# Side-chain changes in an antibody modelled against a DUF736 family protein

A glutamate in one loop of the target, a DUF736 family protein, sits in unusually mixed company: the starting antibody Fv surrounds it with basic, acidic and aromatic side chains. All structures and outcomes described here come from computational prediction, and none has been tested experimentally.

Target sequence: MATTIATLTQKTDGILEGVFATIRVNAPIAIIPNASKSSEEAPDYRVIHRKTGFEIGAGWNRIARQTGEEYLSVKLEAPEIGVIFGNLAPAPGGDPSKKVILWNNPD

Starting Fv: VH: QVQLVQSGAEVKKPGASVKVSCKASGYTFTKHTMHWVRQAPGQGLEWMGWINPDSGDTNFAQIFQGRVTLTRDTSISTAYMDLNRLKSDDTAVYYCARASSESRFRFGKGLDVWGAGTTVTVSS VL: DIQMTQSPSSLSASVGDRVTITCQASQDLYQFLNWYQQQPGKAPKLLIYDASNLHTGVPSRFSGSGSGTDFTFTISSLQPEDIGTYYCQQHIYPGTFGGGTKLEIK

This is the structural model for those sequences.
Amino acid sequence: MATTIATLTQKTDGILEGVFATIRVNAPIAIIPNASKSSEEAPDYRVIHRKTGFEIGAGWNRIARQTGEEYLSVKLEAPEIGVIFGNLAPAPGGDPSKKVILWNNPD
Amino acid sequence: QVQLVQSGAEVKKPGASVKVSCKASGYTFTKHTMHWVRQAPGQGLEWMGWINPDSGDTNFAQIFQGRVTLTRDTSISTAYMDLNRLKSDDTAVYYCARASSESRFRFGKGLDVWGAGTTVTVSS
Amino acid sequence: DIQMTQSPSSLSASVGDRVTITCQASQDLYQFLNWYQQQPGKAPKLLIYDASNLHTGVPSRFSGSGSGTDFTFTISSLQPEDIGTYYCQQHIYPGTFGGGTKLEIK
């Protein structure tokens, strides 16, 4: 079972809002499409702390090499949390607007 | 010296097309999205669209869909804006403007460098 | 579409005055709002990005604040060269500008 580090709801404008939660941190976040990409290597999404506007991460559209399936990779980085990687996934329960971030645990 | 140099003024009749060029210098052209913004006489700024000069991807304001084409030639660091089926209310100054890439995660930010503008006059 | 309402549409103030301009959005912009100055006969220039960050080379008398739907731009002590029109711009999608605020010196 993968560890959930965020629970999110996708709004009608495509923005994901929710809560990033670990043992030490409980923070309201948003994942926002990066409409003004400066290059191909630029992130496809920005991740912010909703109460302060502080940039805490970024996201990239990826294609899984083994399956060819699209997924959203997320990097979170802030003084309080260090560097955390995760992937966006559907939440349990079948509601297509509900998403989670699953912790990509380094070995 | 970061600089955007635009082509000269144009006078057109209704129904014609116009192509405005914007030559970039002093920075890596493909690392900054290029925006186009127009301003009719006595009016405010109207965002038209952007082009990612690396990928060629574009995005347009709804009111310009089907009339505007944004292109670029990376070999000469030049962006182009084509507007067709011109009407008299397309009379405006047309600006190109570069998006800043200064961000902790390299997000696009504000439009930090602007061309001097190209006046396009559409009259019968 | 995101609607941007900028207030006032024009104002007249004296050198040394504190000037405040507001921008309201029809939906949550978080911090993604910029401020530009356009002096007469010139291209616009960036003053403030992402609500409160001063662009390089911009004098410290200019400041911005706010988040969500309500944003404020302030000139702490108006100078003669500050004449012009000021625009807010959201940059979530697409890059919509406010209607502008024309600032004149008495």

Numbering is sequential along each chain. Antibody residues are labelled heavy or light.

The glutamate, target E55, lies against heavy CDR-H3. Light CDR-L1 covers a hydrophobic patch around target I32 and I48, while heavy CDR-H1 and CDR-H2 face the target loop running from N34 to E40. Each mutant is made from the current lead, initially the starting Fv, and compared with it.

## 1. Heavy N52K

Heavy N52K raises predicted affinity. The original asparagine in CDR-H2 only grazes target K37, S39 and E40, whereas the lysine packs against K37, perhaps helped by its longer reach. Elsewhere, heavy E102 gains hydrogen bonds to target N34 and the S38 backbone, while heavy H32 loses its backbone bond to S38 and heavy F105 leaves target A58. The benefit may therefore be partly indirect. This mutant becomes the current lead.

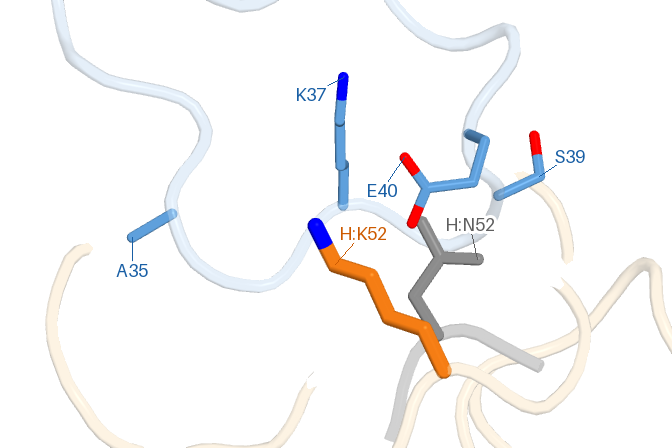
Heavy N52K beside target A35, K37, S39 and E40, with the old side chain in gray, the new one in orange and target residues in blue. Only one of the repeated predictions is pictured each time, with dashes for its possible hydrogen bonds; the text goes by what most predictions agree on, which may be fewer bonds.

## 2. Light H91Y+Y93V

Light H91Y+Y93V ranks far lower than the current lead and is discarded. In CDR-L3, light H91 has no stable target contact, while light Y93 rests on target D13 and I15. The mutant cannot be placed reliably on the target. A short, branched valine may fail to cover what the ring covered, but either mutation could be responsible.

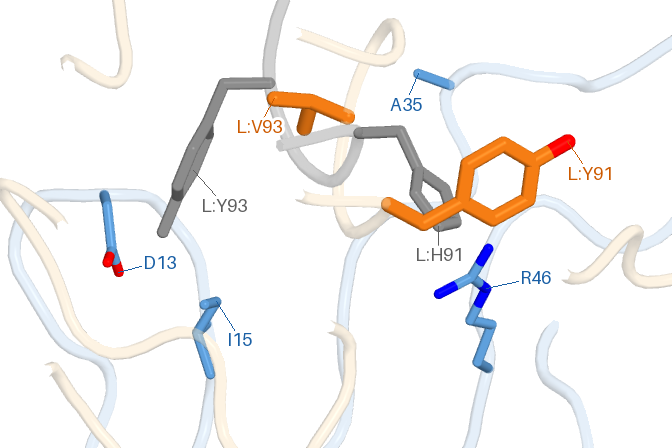
Light H91Y+Y93V with target D13, I15, A35 and R46.

## 3. Heavy F105G

Heavy F105G is a far poorer predicted binder and is dropped. This CDR-H3 phenylalanine only brushes target E55 and E77 in the current lead, although it lies across target E55 to A58 in the starting complex. With glycine, no dependable pose emerges. Such light contacts hardly explain the loss, so the ring may also shape a loop that glycine leaves too flexible.

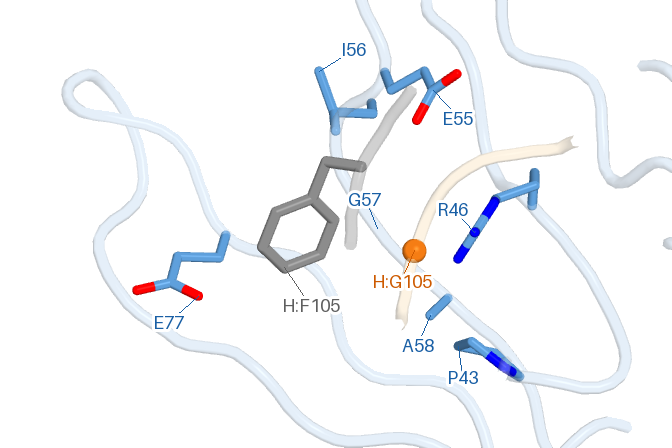
Heavy F105G laid onto the earlier pose, with target P43, R46, E55, I56, G57, A58 and E77.

## 4. Heavy S101V+G108A

With heavy S101V+G108A, predicted affinity rises sharply. The valine skims target S38, as the serine did, and the alanine just reaches target S36 and R46, where the glycine had no steady partner. Heavy D54 gains packing on target S39 and a hydrogen bond to the E40 backbone. Heavy E102 loses its bonds to target N34 and S38 and moves near the like charge of E55.

These changes seem modest for so large a gain. Valine and alanine both restrict the backbone more than the residues they replace, and may steady CDR-H3, though their contributions cannot be separated. Both are carried forward in the current lead.

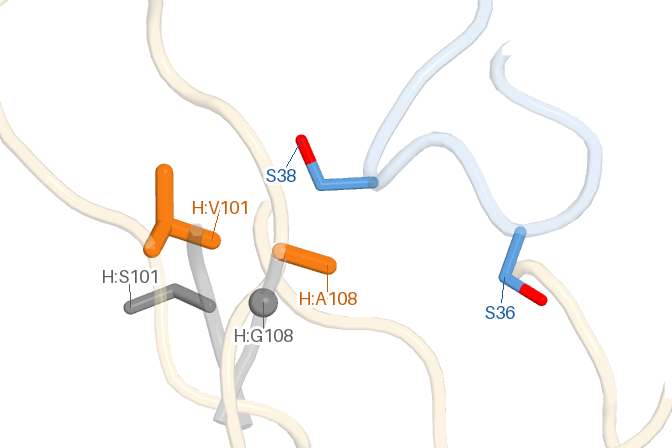
Heavy S101V+G108A beside target S36 and S38.

## 5. Light H91Y

On its own, light H91Y scores below the current lead. The histidine now sits at the edge of target R46, and the tyrosine makes only glancing contact with R46 and S36. Heavy D54 gains packing on target E40. Nothing here clearly accounts for the decline, although the larger ring may fit poorly within the Fv. The histidine stays.

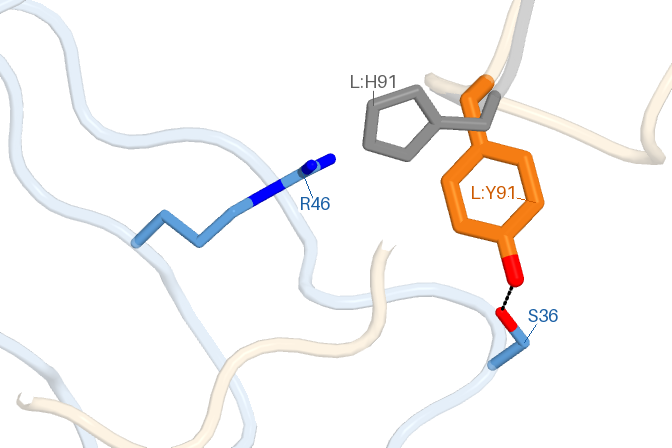
Light H91Y near target S36 and R46.

## 6. Heavy D57K

Heavy D57K leaves predicted affinity essentially unchanged. The CDR-H2 aspartate lies near the like charge of target E40, and the lysine packs on that glutamate and forms a salt bridge. The pairing may add little because heavy K52 already bridges to E40 in the current lead. The mutation is not adopted.

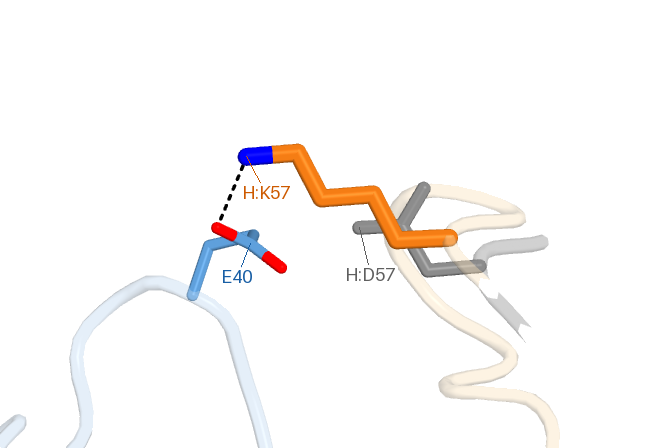
Heavy D57K beside target E40.

## 7. Light Y30G+F32Q

Light Y30G+F32Q is predicted to be very harmful and is rejected. In CDR-L1, light Y30 packs on target I15, A30, I32, I48 and R50 and hydrogen-bonds to K11 and E17. Light F32 lies against target I32 and R46. Without these rings, the mutant has no convincing pose. Glycine and glutamine probably leave the hydrophobic patch poorly covered, though the share due to each is unknown.

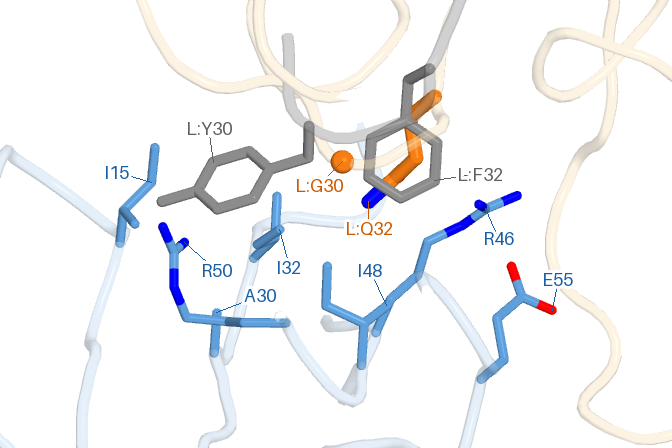
Light Y30G+F32Q with target I15, A30, I32, R46, I48, R50 and E55.

## 8. Heavy D57K + light Q31N

Predicted affinity falls with heavy D57K + light Q31N. The lysine again bridges to target E40. The asparagine, like the glutamine before it, packs on target G53 and hydrogen-bonds to its backbone. Heavy F105 gains packing on target E55, and light Y93 switches its bond from the backbone of target D13 to the side chain.

Since heavy D57K alone is neutral, light Q31N is the likelier cause. Its shorter side chain may strain to keep the same contacts. Neither mutation is retained.

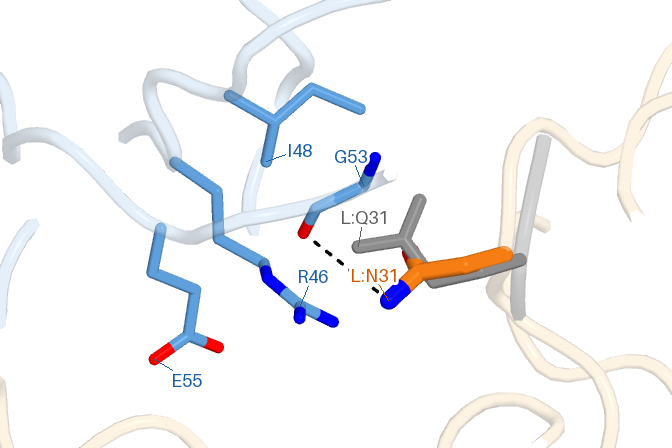
Light Q31N with target R46, I48, G53 and E55.

## 9. Heavy D57N

Heavy D57N ranks about level with the current lead. The neutral amide replaces the like-charge pairing with a hydrogen bond to target E40. Acidic, basic and neutral residues thus fare alike here, perhaps because water screens their interactions. The aspartate remains.

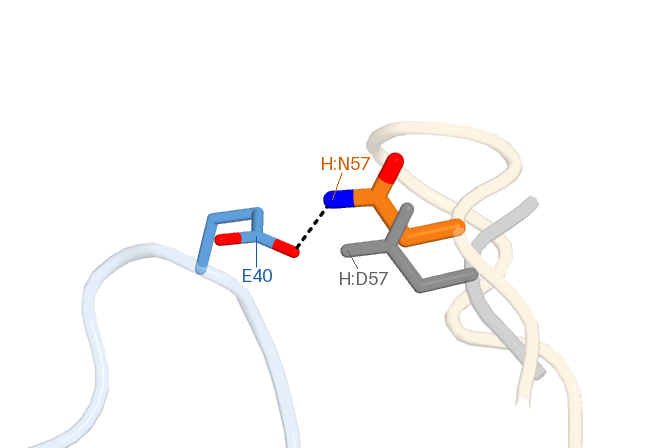
Heavy D57N beside target E40.

## 10. Heavy R106M

Heavy R106M is predicted to be harmless, but no help. The CDR-H3 arginine scarcely meets target S38, whereas methionine packs on target A42 and P43, suitable partners for a nonpolar side chain. Neighbouring heavy F107, however, loses its packing on target Y45, so gain and loss may cancel. The current lead is unchanged.

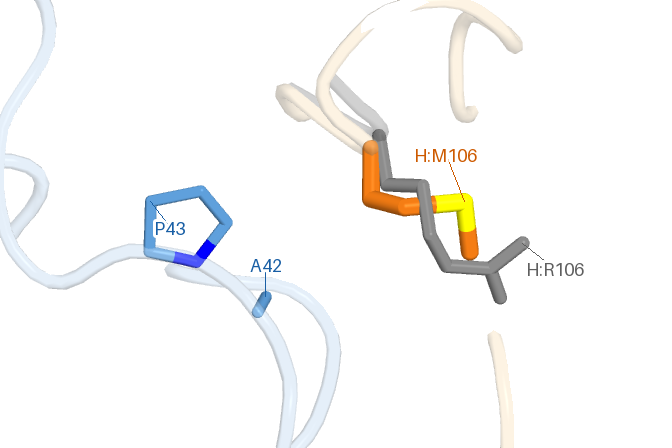
Heavy R106M against target A42 and P43.

## 11. Heavy R104S

Heavy R104S scores far below the current lead and is set aside. The CDR-H3 arginine hydrogen-bonds to the backbone of target E55 and E77, while serine merely grazes target P43. The salt bridge from heavy K52 to target E40 disappears, as do the like-charge approaches of heavy D54 to E40 and heavy E102 to E55. Arginine's long reach and hydrogen-bond donors probably help fix the antibody's position.

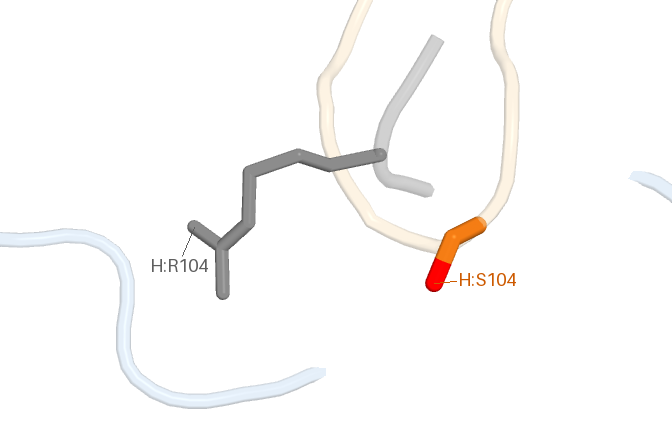
Heavy R104S with the old binder laid onto the new pose, and no target residue close enough to draw.

## 12. Light I92P

Predicted affinity falls steeply with light I92P, which is not kept. The CDR-L3 isoleucine packs on target I32, a good hydrophobic match, but proline makes only faint contact with target I32 and P33. Adjacent light Y93 also loses its hydrogen bond to the backbone of target D13, suggesting that proline distorts the loop as well as covering less surface.

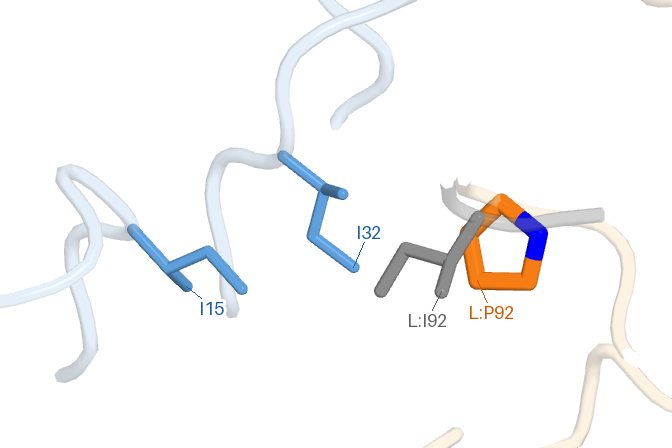
Light I92P with target I15 and I32.

## 13. Heavy K52E + light Y30F

Heavy K52E + light Y30F ranks far lower and is discarded. The lysine packs on target K37 and bridges to E40, whereas the glutamate, possibly repelled by E40, finds no lasting partner. The phenylalanine packs on target E17, A30, I48 and R50, but lacks the hydroxyl that bonded to K11 and E17 and no longer covers I15 or I32. The overall pose also changes, and neither mutation can be singled out.

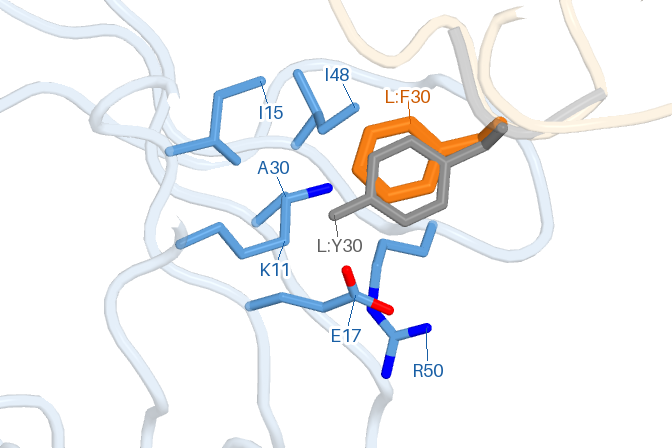
Light Y30F with the old binder laid onto the new pose, showing target K11, I15, E17, A30, I48 and R50.

## 14. Heavy V101Q

Heavy V101Q is a much poorer predicted binder, so the valine stays. Glutamine gives up only a marginal contact with target S38, and heavy K31 gains a backbone bond to that residue. CDR-H2, however, loses the heavy K52 salt bridge and heavy S55 hydrogen bond to target E40, along with heavy D54 packing on target S39. A compact side chain at heavy 101 may therefore support the surrounding loops better than a long polar one.

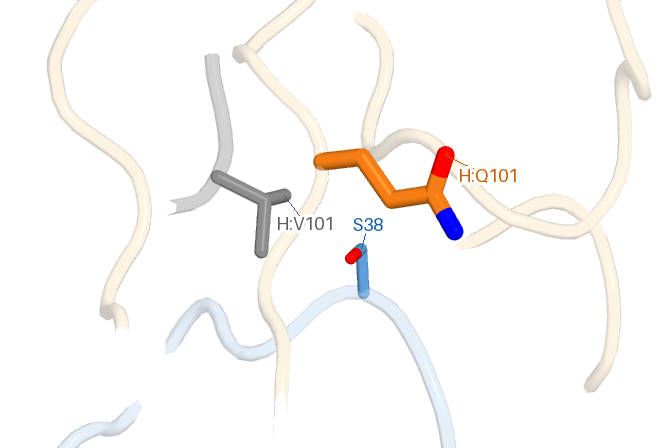
Heavy V101Q near target S38.

## 15. Heavy F107H

Heavy F107H is predicted to be severely harmful and is not adopted. The CDR-H3 phenylalanine nests among target N34, P43, Y45, R46, E55 and A58. Histidine keeps packing on only P43 and R46, and hydrogen-bonds to E55. Heavy F105 gains packing on E55, but heavy K109 loses its salt bridge there. The smaller, more polar ring probably fills this site less well and may compete with the lysine.

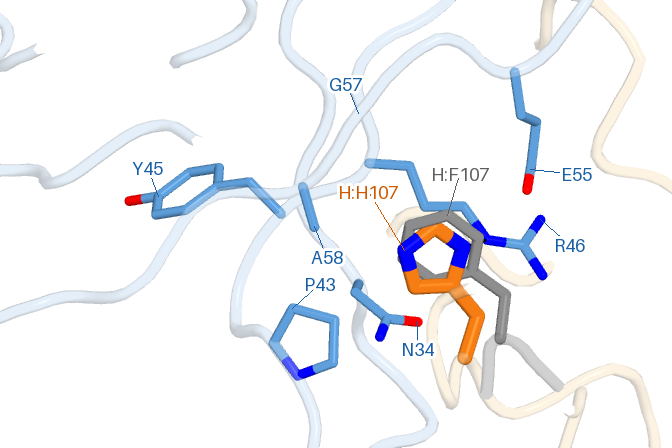
Heavy F107H among target N34, P43, Y45, R46, E55, G57 and A58.

## What the predictions favor

The best design carries heavy N52K+S101V+G108A and the original light chain. It ranks far higher than the starting Fv, and its interface is predicted with moderate confidence.

Final Fv: VH: QVQLVQSGAEVKKPGASVKVSCKASGYTFTKHTMHWVRQAPGQGLEWMGWIKPDSGDTNFAQIFQGRVTLTRDTSISTAYMDLNRLKSDDTAVYYCARASVESRFRFAKGLDVWGAGTTVTVSS VL: DIQMTQSPSSLSASVGDRVTITCQASQDLYQFLNWYQQQPGKAPKLLIYDASNLHTGVPSRFSGSGSGTDFTFTISSLQPEDIGTYYCQQHIYPGTFGGGTKLEIK

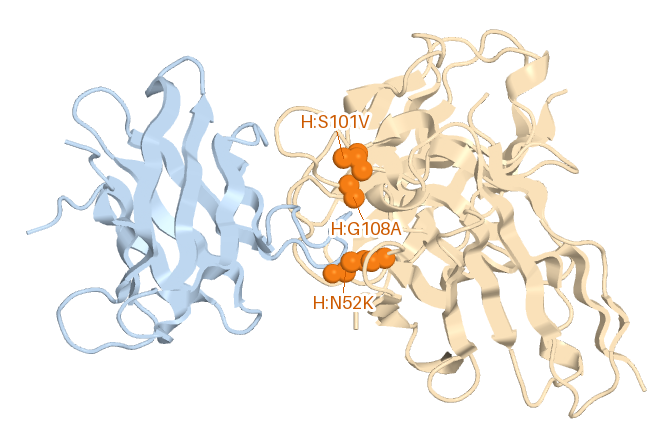
The final complex, with the target in pale blue, the binder in pale orange and side chains that differ from the start as orange spheres.

Around target E55, the predictions favor phenylalanine at heavy 105 and 107 and arginine at heavy 104, which reaches the target backbone. Heavy K109 supplies a salt bridge, although it is never varied. The patch around target I32 and I48 appears to want hydrophobic cover from light I92 and the rings of light Y30 and F32, the latter two tested only in double mutants. Beside target K37 and E40, lysine is preferred at heavy 52, while heavy V101 and A108 together seem to support the interface indirectly.

Heavy 57 and 106 tolerate the replacements tried, but their new contacts bring no predicted gain. The predictions disfavor shrinking the CDR-H3 anchors, stripping the CDR-L1 rings, and placing glutamine at heavy 101, tyrosine at light 91, proline at light 92 or, probably, asparagine at light 31.